Mutating a minibinder against a bacterial CoA-binding domain-containing protein

Target sequence: MTELGRYQDPLTIQRVLHSTRTIAIVGLSGNELRASHFVGYYLKRHGYRVIPVNPREKEILGEPSYPSLLDVPVPVDLVNVFRAPDALPDLARETVSIGAAALWCQFGVINEEGARIAEEGGVTVVMDRCLKVEHARYVGRMHWLGFNTRRITSVRSGLQ

Starting binder: GDDDDNEAYVELIIKLAIKQGGAYHDRHPDASPEEMAVIVIAFVDDDDEPLSKKAKRRVAERFAAAMDDKWSEEDKQRFIDFFLELAAKLQ

Predicted starting complex, target first:
Amino acid sequence: MTELGRYQDPLTIQRVLHSTRTIAIVGLSGNELRASHFVGYYLKRHGYRVIPVNPREKEILGEPSYPSLLDVPVPVDLVNVFRAPDALPDLARETVSIGAAALWCQFGVINEEGARIAEEGGVTVVMDRCLKVEHARYVGRMHWLGFNTRRITSVRSGLQ
Amino acid sequence: GDDDDNEAYVELIIKLAIKQGGAYHDRHPDASPEEMAVIVIAFVDDDDEPLSKKAKRRVAERFAAAMDDKWSEEDKQRFIDFFLELAAKLQ
């Protein structure tokens, strides 16, 4: 098990969110009952270019879907992963190969070897975090209202 | 109808929140009810297509109920109270 805290640094997360324009979502599903579809829909509506990567579908959220990261015909800033953790080492190699700046592993997608491969290739890793949640926390209305977990906790502690 | 579409969508969101949030808590058992409220509301709500106050209350109550085997009655109430506080301020 990796030390998850090193892949969940708030400053790193904020930097990634603000520098990203194009997101390839590996494992994006056309099934509206899946978290990946829900998150992909949110990201598309919030100004990100969303590129589905799913070999089982031709189109998702009105966007062409590609069978692999290596098939994506445009530059990718961030690779967002909704896949089994065992897929991460290969996906990390592909992420490095395509020159993406970040690899963002969704809830439960945890693999130390994949994280190491990505980091050694100069790719920033976020792990066991949801892009929608962190966008709301650091970019959306929660940010402007100061309701991120650390700020709320600090205020309450400081008043004791 | 319109109410049916809204109800079906809210039910979908509740199920996703319970699955994603419950699994998160299993990996992070020390996460406070307040931290969980931040995660769940950020997951379910969308500032461009916000859930109604009624729907947000239903999310909070359903998530807390799903945590019955892990949270005390006090923890569930802390979650609900903080969730609804966030919901009120986010509108």

All structures and outcomes here are computed predictions, and none has been tested experimentally.

1. The first variant put Y9L+I39Y+L86H into the starting binder, our initial reference. Binder Tyr9 had grazed target Phe38, Ile39 had brushed target Phe107, Val133 and Arg137, and Leu86 had rested on target Phe147. Predicted affinity fell sharply. No reliable pose emerged, so I can only suspect that tyrosine crowded position 39 or that histidine was too polar a partner for Phe147.

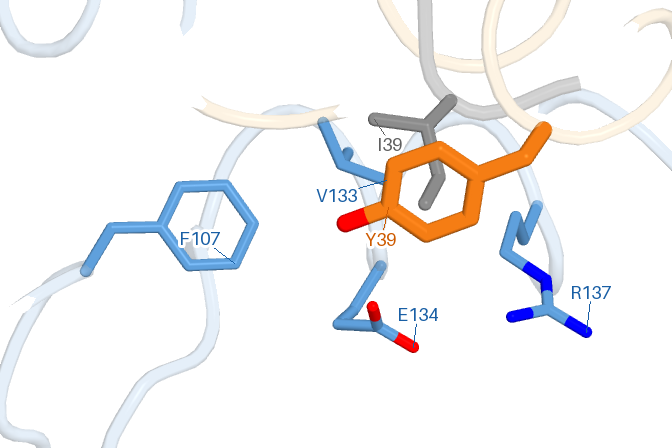
Binder I39Y with target Phe107, Val133, Glu134 and Arg137; the old side chain is gray, the new one orange and the target residues blue. Throughout, dashed lines are the polar contacts of just the one model drawn; only those that persist from model to model count as bonds in the text.

2. In D4E+I13V+H25Y, only Ile13 had held a steady contact, against target Phe38. According to the prediction, this variant bound about as well as the reference, which was retained. Val13 still reached Phe38, and the other new residues stayed unengaged. Binder Tyr24 lost its hydrogen bond to target Arg129, suggesting that bond was dispensable.

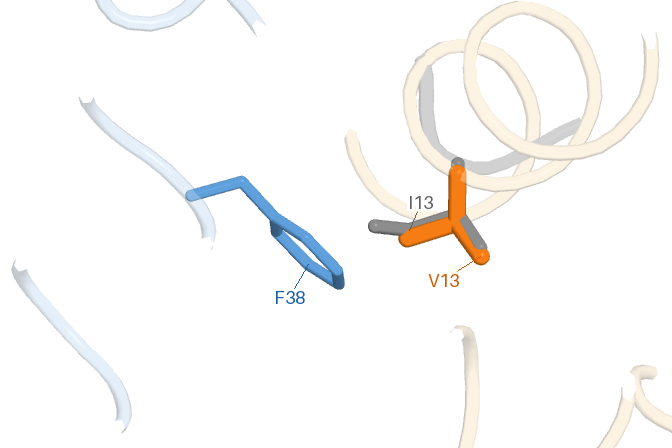
Binder I13V beside target Phe38.

3. Next came A42V+V44L+E49D. Ala42 had packed against target Val133 and hydrogen-bonded through the backbone to Lys132; Val44 had skimmed target Phe38 and Lys132; Glu49 had formed a hydrogen bond to target Tyr41 and a salt bridge to Arg45. Computationally, the variant bound far less favorably than the reference, with no convincing pose. Valine's branching may have disturbed helix 2, or aspartate may have fallen short of the glutamate's partners.

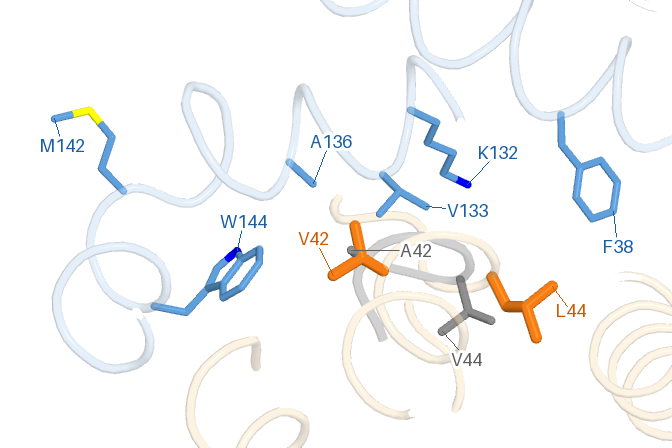
Binder A42V+V44L near target Phe38, Lys132, Val133 and Met142.

4. I13M+E35K+F82K+K89L replaced residues lying against target Phe38, Thr149, Ile152 and Phe147, respectively. With these mutations, modelled binding was greatly weakened. Met13 and Leu89 kept their aromatic partners, but Lys82 made no lasting contact and Lys35 sat near target Arg129. Repulsion between those two positive charges was a plausible contributor.

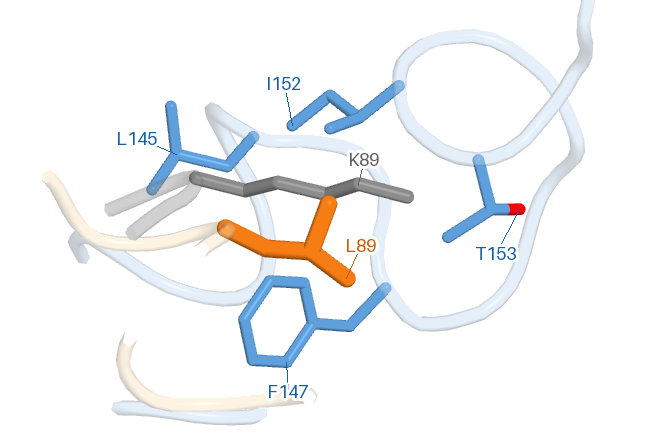
Binder K89L with target Leu145, Phe147 and Ile152.

5. Before Y24M+V38W+D45E+L90M, Tyr24 had packed on target Phe107 and hydrogen-bonded to Arg129, and Val38 had touched target Met142. Asp45 had made a backbone hydrogen bond to target Lys132 and a salt bridge to Arg141, while Leu90 lay on target Arg141 and Met142, with a backbone bond to the arginine. The predicted complex was much less stable and could not be placed with confidence. Tryptophan may have been too large for a valine's site, though any of the four could have been responsible.

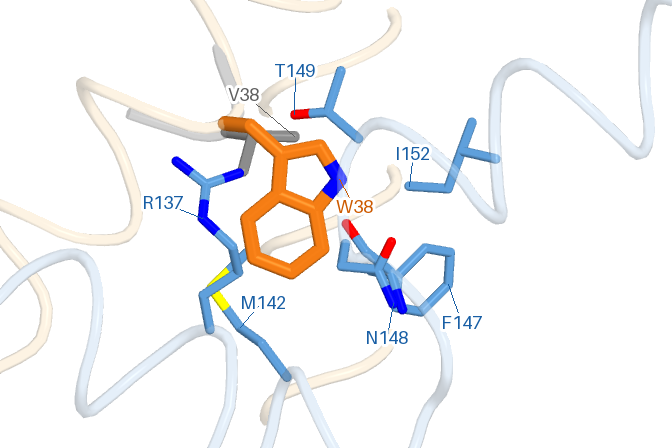
Binder V38W, laid onto the reference pose, among target Arg137, Met142, Phe147 and Ile152.

6. Q20V+Y24E+D45E+D47Y changed Tyr24 and Asp45 again, along with Gln20, which had packed on target Ala35 and Phe107, and Asp47, which had hydrogen-bonded to target His46 and touched Arg141. We would expect far weaker binding than the reference's. The pose was again uncertain. Like variant 5, this one removed the ring at 24 and lengthened the acid at 45, making both changes suspects.

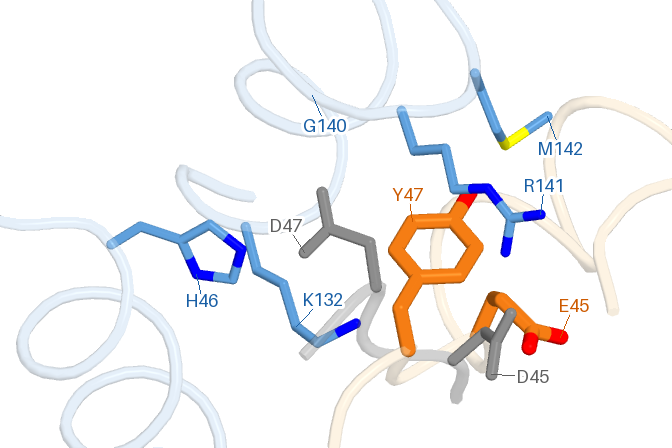
Binder D47Y+D45E near target His46, Lys132 and Arg141.

7. E34P+I39L+A42L+F82M altered Ala42 beside target Val133 and Lys132, Phe82 on target Ile152, and two marginal contacts: Glu34 with target Arg156, and Ile39 with target Phe107, Val133 and Arg137. Predicted affinity improved, and this became the reference. Leu39 settled onto target Phe107 and Val133, while Leu42 kept the backbone bond and spread across target Val133, Ala136, Arg137 and Met142. Pro34 and Met82 made little or no contact. Better nonpolar packing along helix 2 probably helped, though no mutation was isolated.

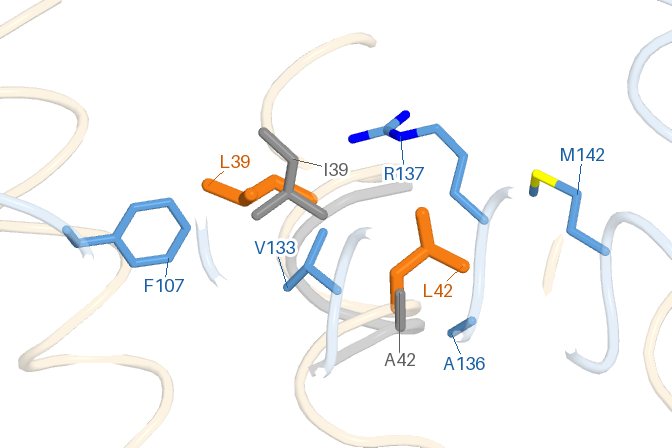
Binder A42L+I39L with target Phe107, Val133, Ala136, Arg137 and Met142.

8. For H28Y+D48L+K76Q, His28 had hydrogen-bonded to target Asp128, Asp48 had paired with target Arg45, and Lys76 had no regular partner. The variant was predicted to bind better than the reference and replaced it. Tyr28 kept the Asp128 bond, packed against that residue and added a hydrogen bond to target Gln8. Leu48 traded the salt bridge for packing on target Arg45 and His46, and Gln76 remained free. Tyrosine's longer reach and leucine's cover of the arginine's aliphatic stem could both have contributed.

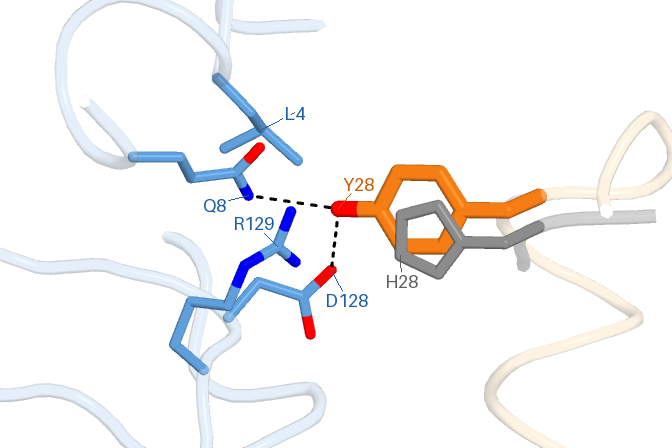
Binder H28Y with target Leu4, Gln8, Asp128 and Arg129.

9. L12R+Y28H+L39I+L48D changed Leu12, which lay on target Leu33, and reverted Tyr28 (on target Gln8 and Asp128), Leu39 (on target Val133) and Leu48 (on target Arg45 and His46). Computed binding was much poorer than the reference's. The pose shifted: His28 missed Gln8, Ile39 made only glancing contacts and Asp48 lost His46. That supported the earlier substitutions as a group, although Arg12, now a charge against target Leu33, may have shared the blame.

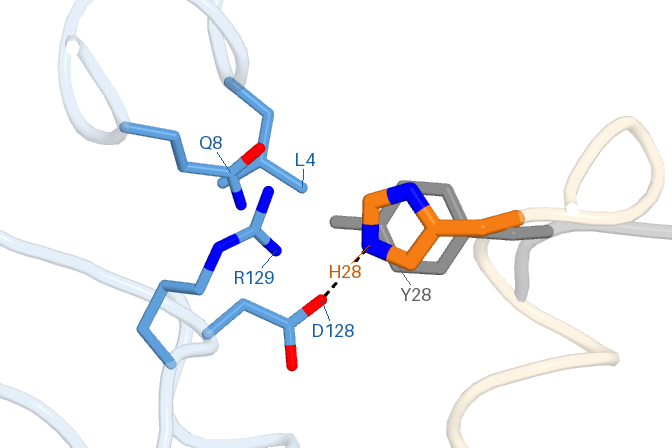
Binder Y28H with target Leu4, Gln8, Asp128 and Arg129.

10. In I13V+G21L+L42A+D47P, Ile13 had touched target Phe38, Gly21 had lacked a steady contact, Leu42 had covered target Val133, Ala136 and Arg137, and Asp47 had hydrogen-bonded to target His46. Introducing these mutations improved predicted binding, and all were carried forward. In a shifted pose, Leu21 packed on target Phe107, Pro47 on His46 and Val13 still on Phe38. Ala42 kept its backbone bond to target Lys132 and touched Val133, Arg137 and Met142, so leucine was apparently unnecessary there. The new packing at 21 and 47 seemed the likeliest source of the gain.

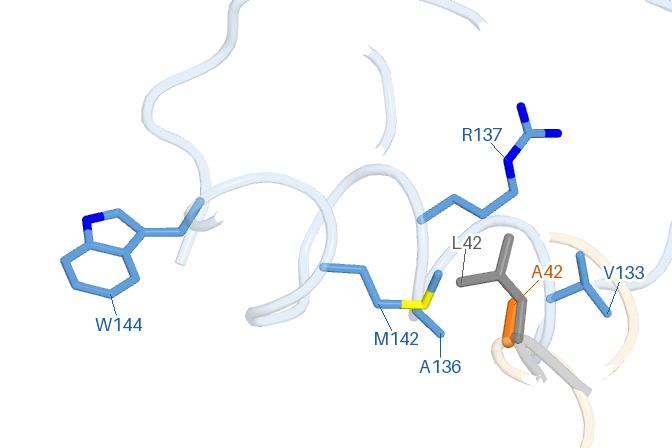
Binder L42A with target Val133, Ala136, Arg137 and Met142.

11. L12V+V38Q+I41R+V44Y replaced Leu12 on target Leu33, Val38 on target Arg137 and Ile152, Ile41 on target Met142, and Val44 at the edge of target Lys132. The modelled complex was far less stable. Val12 held Leu33 and Gln38 met target Met142 and Phe147, but Arg41 found no steady partner. Tyr44 landed on target Phe38 as the binder moved, and binder Val13 and Leu16 lost that ring. Displacing helix 1, or putting polar groups against a greasy patch, may have caused the loss.

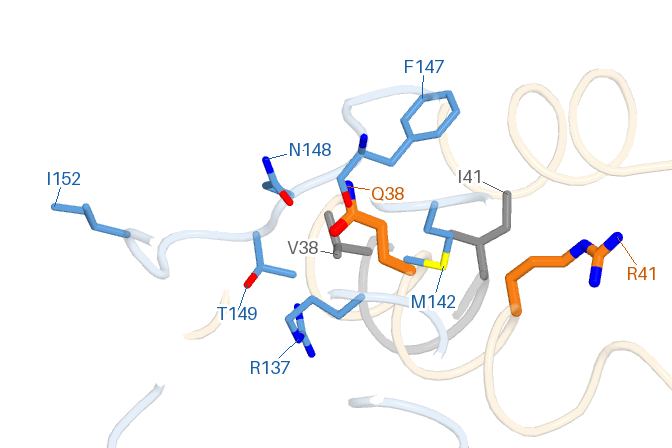
Binder V38Q+I41R near target Arg137, Met142, Phe147 and Ile152.

12. With L16Q+L21V+R27A+L39R, the original contacts were Leu16 on target Ala35 and Phe38, Leu21 on target Phe107, Arg27 salt-bridged to target Asp128, and Leu39 on target Arg137. We would expect much weaker binding than the reference's. With no trustworthy pose, the cause remained open: the variant removed hydrophobic bulk and a salt bridge, and put an arginine where it might repel target Arg137.

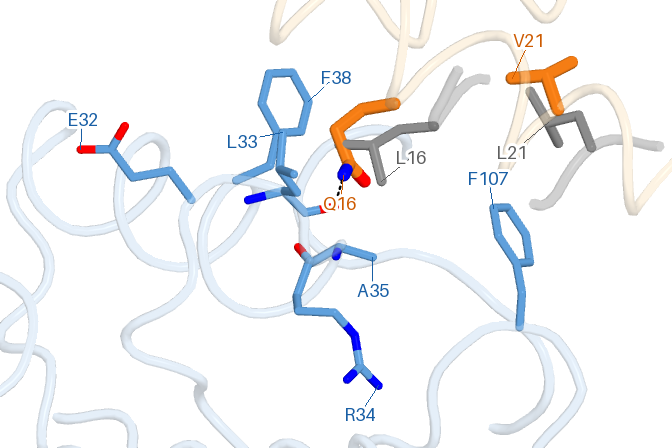
Binder L16Q+L21V near target Leu33, Ala35, Phe38 and Phe107.

13. P34K+E49Q+M82F+L86A changed the unengaged Pro34 and Met82, Leu86 on target Phe147, and Glu49, bonded to target Tyr41 and Arg45. Predicted affinity was essentially unchanged, and the reference stayed. Lys34 and Phe82 made no steady contacts, Ala86 still reached Phe147, and Gln49 hydrogen-bonded to Arg45. Binder Asp46 picked up a salt bridge to that arginine, perhaps compensating for the lost charge.

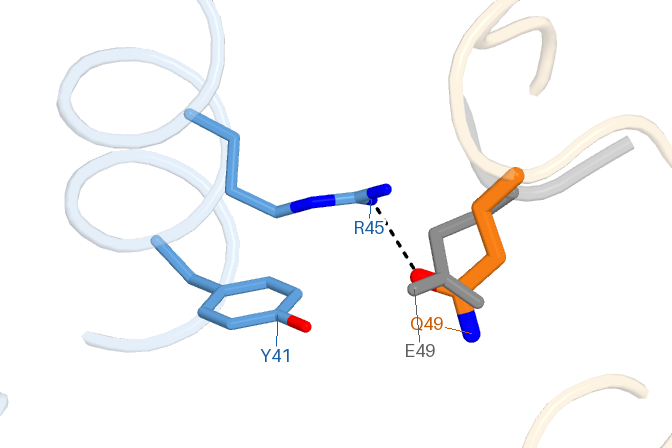
Binder E49Q with target Tyr41 and Arg45.

14. R27L+V38Q+F43E+D46P replaced Arg27 at target Asp128, Val38 on target Arg137 and Ile152, and Asp46, which packed on target Tyr42 and hydrogen-bonded to His46. Phe43 had nestled among target Phe38, Cys130 and Val133, with a backbone bond to Lys132. The prediction put binding far below the reference's and gave no dependable pose. Burying a carboxylate in Phe43's nonpolar site would be costly, but the changes at 27 and 38 echoed earlier losing variants too.

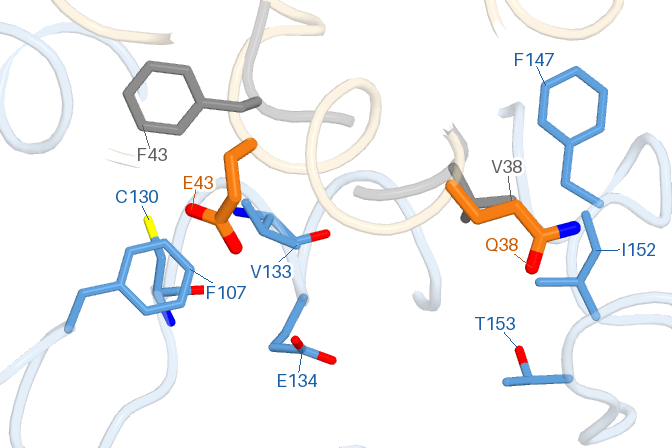
Binder F43E+V38Q, laid onto the reference pose, near target Phe107, Cys130, Val133 and Ile152.

15. In V13A+L48G+E49R, Val13 had touched target Phe38, Leu48 had covered target Arg45 and His46, and Glu49 had bonded to target Tyr41 and Arg45. Computationally, the variant bound less well than the reference. Ala13 retained Phe38, but Gly48 only brushed Arg45, and Arg49 packed on Tyr41 without either polar bond. The loop's loosened hold around Arg45 probably accounted for the drop.

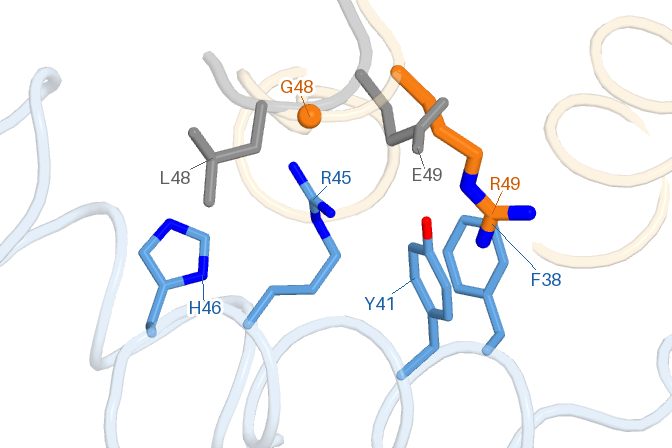
Binder E49R+L48G with target Tyr41, Arg45 and His46.

The best design was variant 10, with a confidently modelled interface and predicted binding far better than the start's. It carried I13V+G21L+H28Y+E34P+I39L+D47P+D48L+K76Q+F82M.

Final binder: GDDDDNEAYVELVIKLAIKQLGAYHDRYPDASPPEMAVLVIAFVDDPLEPLSKKAKRRVAERFAAAMDDKWSEEDQQRFIDMFLELAAKLQ

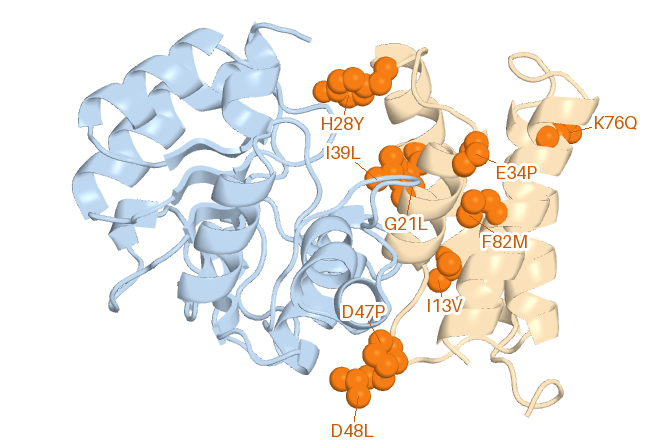
The final complex, with the target pale blue, the binder pale orange and side chains that differ from the start as orange spheres.

The predictions favor a hydrophobic binding face with polar anchors at its edges, although mutations always came in groups, so individual assignments are inferences. On binder helix 1, they favor aliphatic residues at 12, 13 and 16 against target Leu33, Ala35 and Phe38, with Leu21 and Tyr24 over target Phe107. Binder Arg27 and Tyr28 suit target Asp128, the tyrosine also reaching target Gln8.

On helix 2, they favor nonpolar Val38, Leu39 and Ile41 along target Arg137, Ile152 and Met142, alanine or leucine at 42, and Phe43 in its hydrophobic site, with backbone bonds to target Lys132 preserved. In the following loop, binder Asp45 pairs with target Arg141, Asp46, Pro47 and Leu48 surround target His46, and glutamate or glutamine at 49 engages target Arg45. Binder Leu86 and Leu90 cover target Phe147, while 34 and 82 appear tolerant of some substitutions.

The predictions argue against positive charge near the target's arginines, polar groups on its hydrophobic patches, large rings at binder positions 38, 39 and 44, and stripping the side chain from 48.